The target is the integrase catalytic domain of the Gag-Pro-Pol polyprotein from human T-cell leukemia virus 1.

Target sequence: RGLLPNHIWQGDITHFKYKNTLYRLHVWVDTFSGAISATQKRKETSSEAISSLLQAIAQLGKPSYINTDNGPAYISQDFLSMCTSLAIRHTTHVPYNPTSSGLVERSNGILKTLLYKYFTDRPDLPMDNALSIALWTINHLNVLTHCHKTRWQLHHSPRLQPIPETHSLI

Starting minibinder sequence: QEVTLAEAQQYADSPDDPKMQAWRIIQDLKRKRAANPGTKLGRDQEKIIGLLNEALAELIAIRKALMAQ

In silico complex, binder last:
């Protein structure tokens, strides 16, 4: 339910299995623009969550707020200390917020669908390459039908209108 | 391996580009680290500086490759 790009991000760790390998996708979604950052890791430790957030910051800018579940990676002292050092306010959940859950869930689904398509067509594709291509497609090429803009255009426009789906559930 | 101001500016689309913001965050953390020499806080800030610089350098390398086409 962010009011601007980089106001509020939602973070999640989702699983993706391919060829008997389980990947942890550390996902960050801007709740205003819908822009997605995702990195693959083999684990869900706090160190990996820290790295994933810093990578997202370099890609999308610095959020004012992040919202996550109470997963061990996000409630660790190291993760919280990093948030404090960066002046990021971390909330683990408003008691009930179906809006944020729905956006992240849809984002995870779109990402996984593209990854499965890529691996069906190119089974030898390295995971990092597939992930980079999928994220580029989602952020820069897929046009959102309700606003006729890409997520990237919404994220970097100085006079943005919110994505209705992102903010219609605020 | 440190990303310089000139490098960040060269590959940024605008002053508000995330690459510029990441560079500024790194400089702010360096100042805070210098104010806390020899402390756990300073060591934690050094780790964050390193990881953020690595992420920024990777993005610049990608942009440089795209601009060379």
């Amino acid at each position: 339910r962010g009011l601007l790009p980089n106001h509020i991000w939602q973070g999640d760790i989702t699983h993706f299995k391919y060829k008997n390998t389980l990947y942890r996708l550390h996902v960050w979604v801007d709740t205003f623009s819908g822009a997605i950052s995702a990195t693959q890791k083999r684990k869900e430790t706090s160190s990996e969550a820290i790295s994933s957030l810093l990578q997202a910051i370099a890609q999308l800018g610095k959020p004012s707020y992040i919202n996550t579940d109470n997963g061990p990676a996000y409630i660790s002292q190291d993760f919280l200390s990093m948030c404090t050092s960066l002046a990021i306010r971390h909330t683990t959940h408003v008691p009930y917020n179906p809006t944020s859950s729905g956006l992240v869930e849809r984002s995870n689904g779109i990402l996984k669908t593209l990854l499965y398509k890529y691996f069906t067509d190119r089974p030898d594709l390295p995971m990092d390459n597939a992930l980079s291509i999928a994220l580029w497609t989602i952020n820069h090429l897929n046009v959102l039908t309700h606003c006729h803009k890409t997520r990237w255009q919404l994220h970097h426009s100085p006079r943005l209108q919110p994505i209705p789906e992102t903010h219609s559930l605020i | 391996q440190e990303v310089t101001l000139a490098e960040a500016q060269q590959y940024a689309d605008s002053p508000d580009d995330p690459k510029m913001q990441a560079w500024r965050i790194i400089q702010d953390l360096k100042r805070k680290r210098a104010a806390n020499p020899g402390t756990k806080l300073g060591r934690d800030q050094e780790k964050i500086i390193g990881l953020l610089n690595e992420a920024l350098a990777e993005l610049i390398a990608i942009r440089k490759a795209l601009m060379a086409q």

All structures here are computer models, and every effect on binding is predicted from them rather than measured.

## Variant 1: L59Q

Replacing L59 in the binder's helix 3 with glutamine has a strongly positive predicted effect. Both side chains lie against target A58 and Q59, so the partners stay the same, but a polar amide may suit this partly polar surface better than leucine does. Elsewhere, binder P18, A22 and L66 gain contacts with target W152, A58 and W136, respectively, while binder Q21 and L29 lose their packing against target K62 and S85. This variant becomes the parent, the design on which further mutations are made.

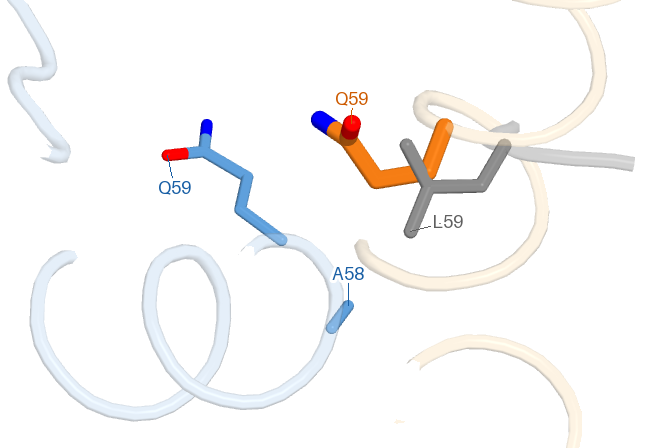
L59Q beside target A58 and Q59, with the old side chain in gray, the new one in orange and target residues in blue. Only one of the repeated predictions is pictured each time, with dashes for its possible hydrogen bonds; a bond that most other predictions lack is treated as absent in the text.

## Variant 2: I25W

The predicted effect of I25W, in helix 2, is strongly negative. The parent's isoleucine rests against target K62, and tryptophan reaches target I57 and L86 as well. However, binder P18, A22 and I48 lose their respective contacts with target W152, A58 and L54. The bulky ring probably shifts the helices, at a cost that new contacts with target L54 and Q55 do not repay.

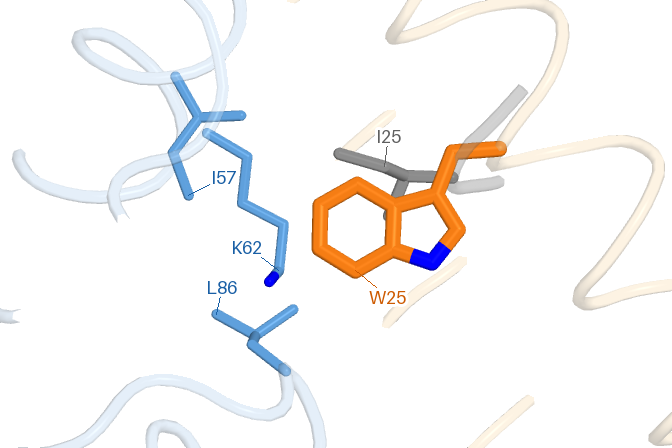
I25W with target I57, K62 and L86.

## Variant 3: I25L and L51Q

Combining I25L in helix 2 with L51Q in helix 3 gives a negative predicted effect. Binder L25 keeps the contact with target K62 and adds L86. Binder Q51 still meets target L54, but binder I48 no longer does. Placing an amide against a hydrophobic leucine is a plausible cost, although the contributions of the two mutations cannot be separated.

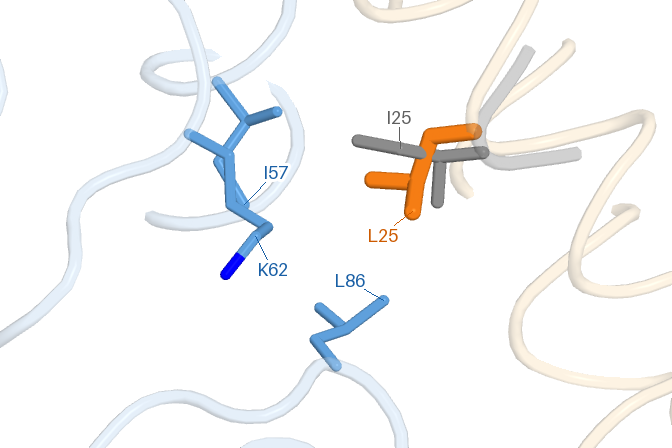
I25L with target I57, K62 and L86.

## Variant 4: L52S

L52S, in helix 3, has a strongly negative predicted effect. In the parent, binder L52 joins I48 and L51 in a hydrophobic cluster around target L54. With serine, the binder cannot be placed reliably on the target. A small polar side chain presumably leaves a gap in that cluster.

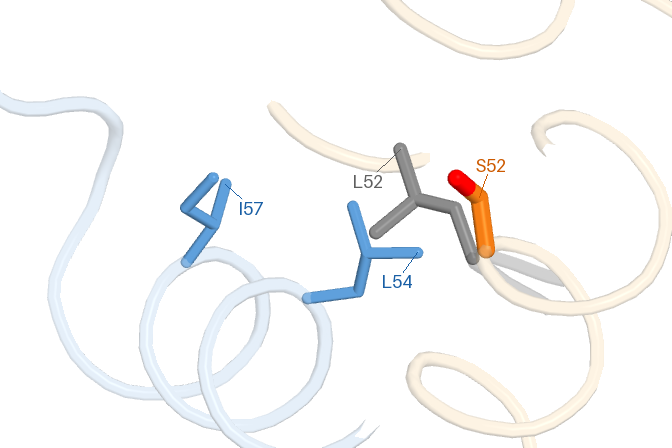
L52S near target L54 and I57.

## Variant 5: A22D

For A22D, in helix 2, the prediction is strongly negative. The parent's alanine sits against target A58, whereas the aspartate variant has no dependable binding mode. A close fit between two methyl groups probably offers neither the room nor the polar partners that a carboxylate needs.

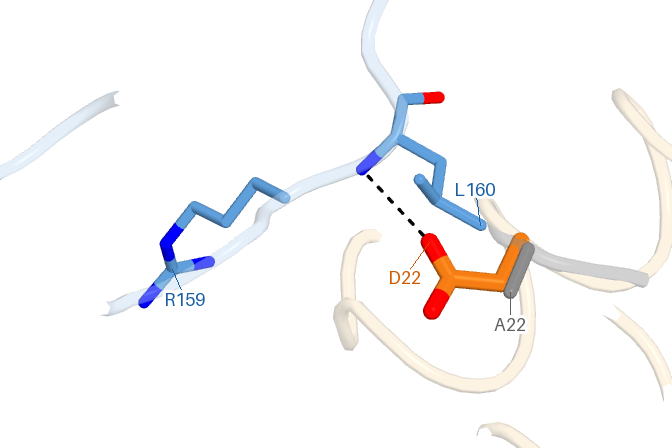
A22D, with the parent overlaid on the variant's pose and target R159 and L160 drawn.

## Variant 6: L56E

The helix 3 mutation L56E produces a large negative predicted effect. Binder L56 only grazes target A58, yet with glutamate the modelled complex becomes uncertain. So slight a contact does not explain the result. The leucine may support the binder's own fold, or a charge may be poorly tolerated this close to the interface.

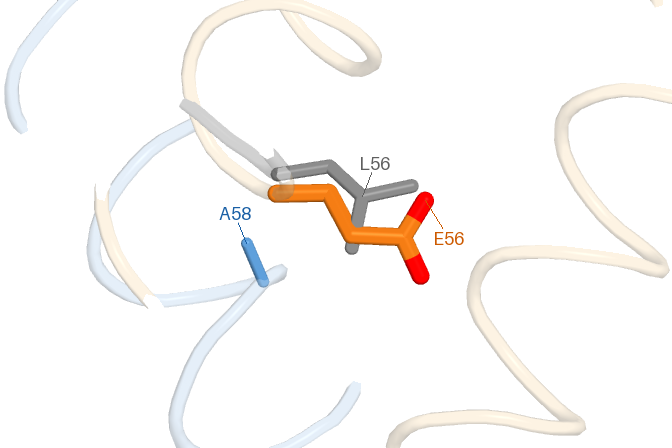
L56E beside target A58.

## Variant 7: K32Q and L66E

Together, K32Q in helix 2 and L66E in helix 3 have a slightly positive predicted effect. Where lysine only brushes target S85, binder Q32 settles against it and forms a hydrogen bond to its backbone. Binder E66, meanwhile, keeps little of leucine's contact with target W136.

Binder L29 regains target S85, binder P18 loses target W152, and binder K40 forms a salt bridge with target D78, which now also has the like-charged binder D44 nearby. The new hydrogen bond is an attractive explanation, but neither mutation is tested alone. Both pass into the new parent.

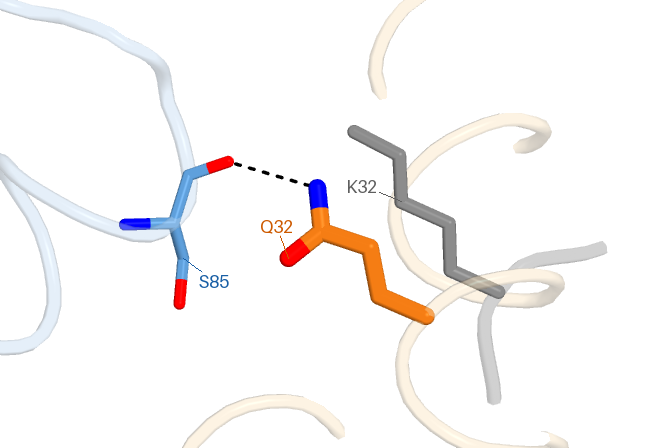
K32Q beside target S85.

## Variant 8: I48K

The predicted effect of I48K, in helix 3, is strongly negative. Isoleucine covers target L54 and M82, and with lysine no convincing arrangement of the two proteins emerges. Burying a charged amino group against these nonpolar residues would strip it of water without supplying a partner, which is the likely penalty.

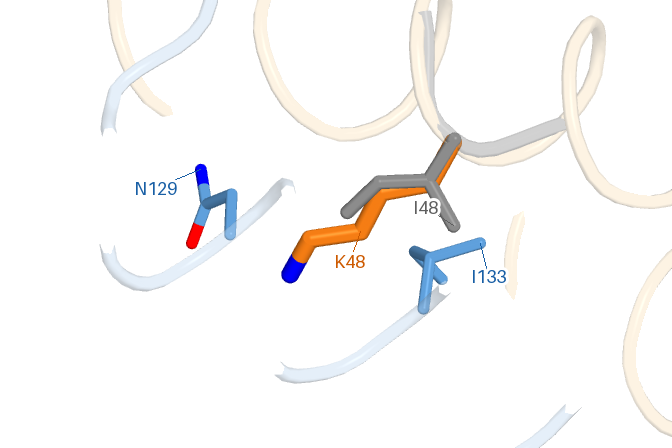
I48K, with the parent superimposed on the variant's pose beside target N129 and I133.

## Variant 9: L29I

L29I, in helix 2, has a large negative predicted effect. The parent's leucine contacts target S85 and L86, but its isomer leaves the binder's placement in doubt. Since the two are alike in size and hydrophobicity, shape is the probable cause: isoleucine branches closer to the backbone, fills space differently and is somewhat less favorable in a helix.

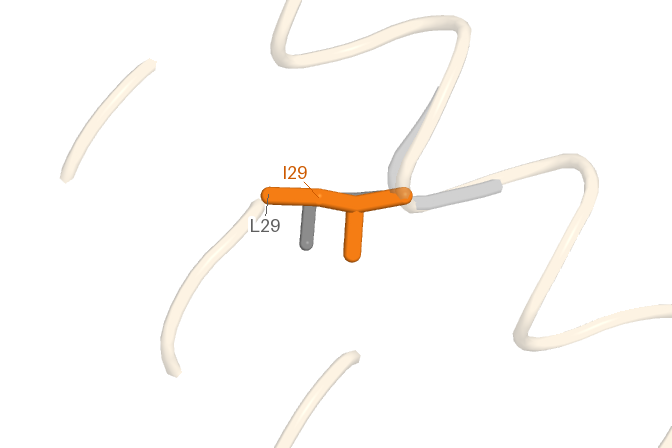
L29I, with the parent laid over the variant's pose.

## Variant 10: I25W

On the parent that now includes Q32 and E66, I25W again has a strongly negative predicted effect. Isoleucine still lies against target K62, and this time the tryptophan variant yields no trustworthy complex. The same outcome in two backgrounds suggests that binder position 25 cannot comfortably hold a large ring.

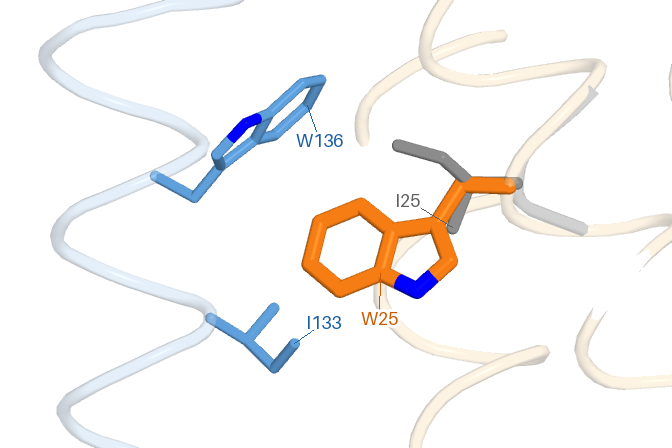
I25W, with the parent aligned to the variant's pose and target I133 and W136 shown.

## Variant 11: D44K

Reversing a charge in helix 3 with D44K gives a negative predicted effect. The parent's aspartate lies close to target D78, and lysine converts that like-charge pairing into a salt bridge. However, binder K40 loses its own bridge to D78, and binder Q32 loses its packing against target S85. The mutation appears to exchange one ion pair for another while disturbing a neighboring contact.

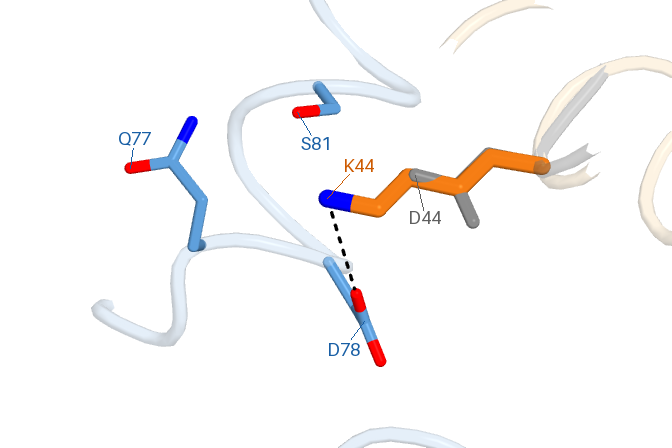
D44K with target Q77, D78 and S81.

## Variant 12: Q32S

For Q32S, in helix 2, the predicted effect is strongly negative. Glutamine touches target S85 and hydrogen bonds to its backbone, while the serine variant has no well-defined position on the target. Serine may be too short to span the gap. The earlier lysine supports a modelled complex without that hydrogen bond, so side-chain length or serine's weaker preference for helices probably matters too.

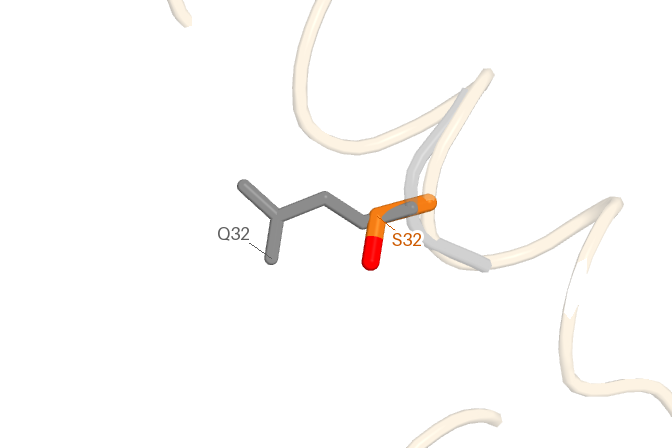
Q32S, with the parent overlaid on the variant's pose.

## Variant 13: P18W

P18W, in helix 2, brings a strongly negative predicted effect. Proline nestles against target Q59, L60, G61 and H156, and with tryptophan the docking becomes unreliable. The compact ring probably fits this turn in the target chain in a way that a broad indole cannot.

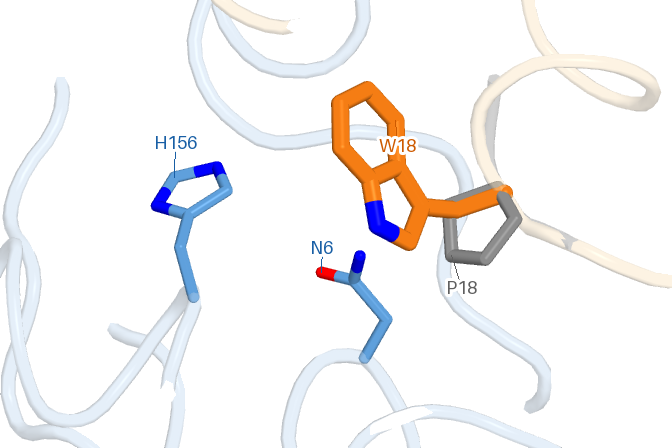
P18W, with the parent superimposed on the variant's pose near target N6 and H156.

## Variant 14: I48W

The predicted effect of I48W, in helix 3, is positive. Tryptophan retains isoleucine's contacts with target L54 and M82 and extends to target S81 and S85. Binder Q21 and I25 also gain contacts with target G61 and L86, respectively, although binder L29 loses target S85. Taken with I48K, this suggests a site that favors nonpolar surface and has room for more of it. The variant becomes the parent.

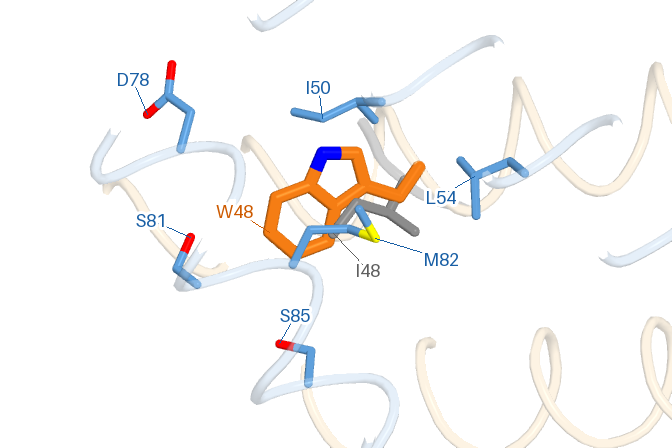
I48W among target I50, L54, D78, S81, M82 and S85.

## Variant 15: K47N

K47N, in helix 3, has a strongly negative predicted effect. The lysine makes no consistent contact with the target. The asparagine touches target L125 and hydrogen bonds to target N129, but with the binder docked differently, so these are not additions to the parent's interface. The parent's contacts do not explain why this lysine matters.

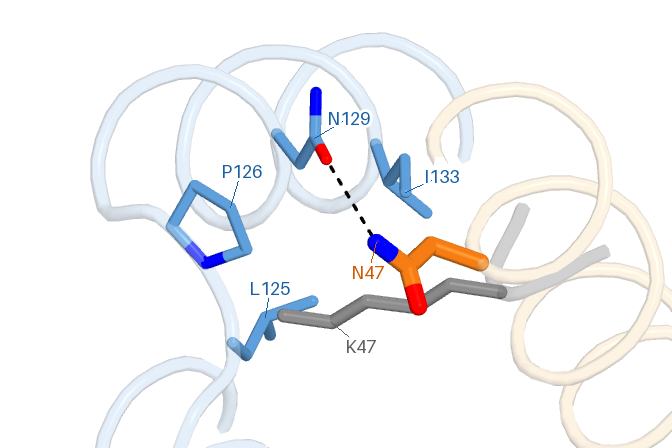
K47N, with the parent laid over the variant's pose and target L125, P126, N129 and I133 drawn.

## Variant 16: L41Y

With L41Y, in helix 3, the predicted effect is essentially neutral. Leucine only skims target S81 and S85, whereas tyrosine leans on S81 and hydrogen bonds to S85. Such a bond may do little more than replace those the two hydroxyl groups would make with water. The parent keeps L41.

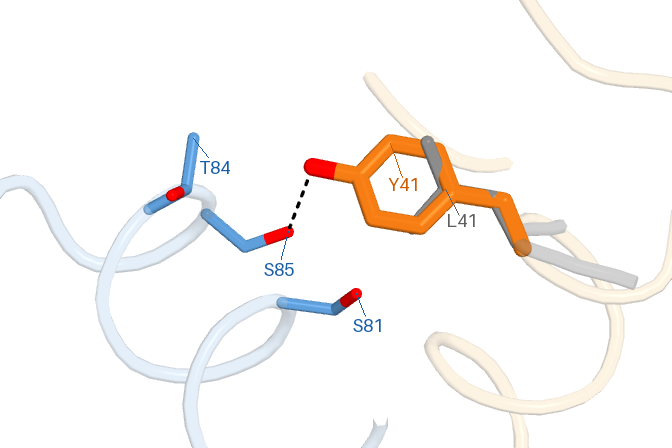
L41Y with target S81, T84 and S85.

## Variant 17: D44K and Q59T

Pairing D44K with Q59T, both in helix 3, has a roughly neutral predicted effect. Binder K44 lies against target D78 and again takes over the salt bridge from binder K40. Binder T59 makes only marginal contact with target A58 and Q59, which the longer glutamine reaches well. Because both the parent and the accompanying mutation differ from variant 11, the milder outcome cannot be assigned to threonine. Neither mutation is retained.

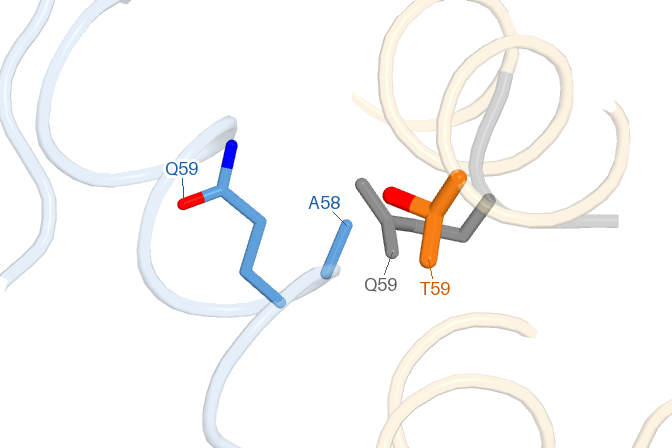
Binder Q59T beside target A58 and Q59.

## Variant 18: K40R

The prediction for K40R, in helix 3, is about neutral. Lysine's salt bridge with target D78 gives way to glancing contacts between arginine and target Q77 and D78. At the same time, binder D44 is no longer close to D78, so the lost attraction and the relieved repulsion may offset each other. The parent is unchanged.

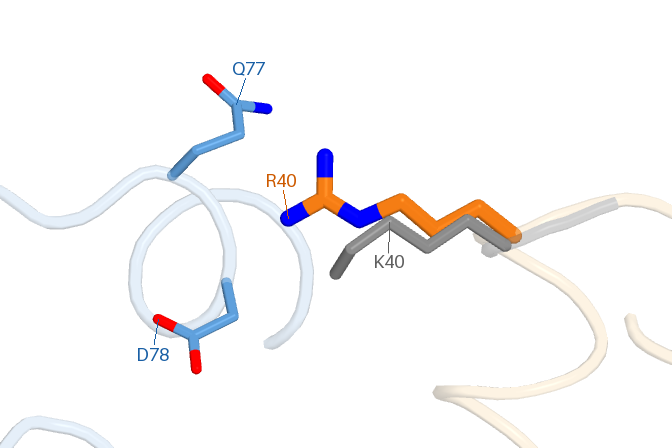
K40R near target Q77 and D78.

## The final design

The best design is variant 14, which carries L59Q, K32Q, L66E and I48W. Relative to the starting binder, their combined predicted effect is strongly positive, and the interface is modelled with confidence.

Final sequence: QEVTLAEAQQYADSPDDPKMQAWRIIQDLKRQRAANPGTKLGRDQEKWIGLLNEALAEQIAIRKAEMAQ

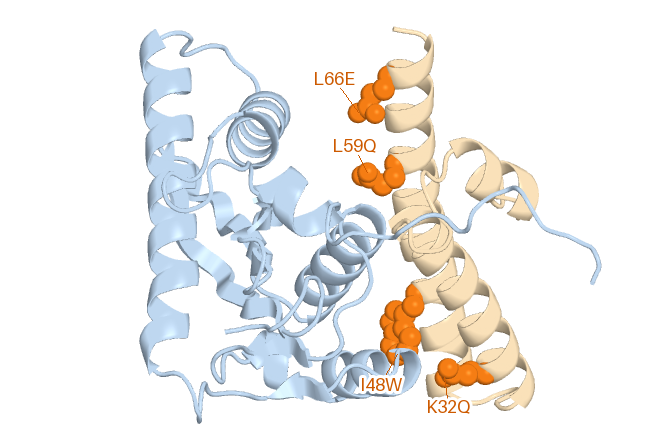
The whole final complex, with the target in pale blue, the binder in pale orange and side chains that differ from the start as orange spheres.

## What the target wants from a binder

The predictions favor a hydrophobic center on the binder's helix 3, with W48, L51 and L52 gathered around target L54. Binder position 48 benefits from a large aromatic side chain that also covers target S81, M82 and S85. Along helix 2, the preference appears to be for close fit: compact P18 against target Q59 to G61 and H156, small A22 near target A58, and aliphatic I25 and L29 at target L86. Binder Q21 adds a hydrogen bond to the backbone of target K62, though no variant tests it.

Around this center, the favored side chains are polar. Glutamine is much preferred to leucine at binder position 59, and glutamine at position 32 reaches the backbone of target S85. Binder K40 pairs with target D78, but rearranging the nearby charges or adding a hydrogen bond from binder position 41 brings no predicted gain.

The predictions argue against aspartate at binder position 22, lysine at 48 and glutamate at 56, as well as tryptophan at 18 or 25, serine at 32 or 52, and isoleucine at 29. They also favor keeping binder K47 and L56, since a residue with little direct contact is not necessarily free to change.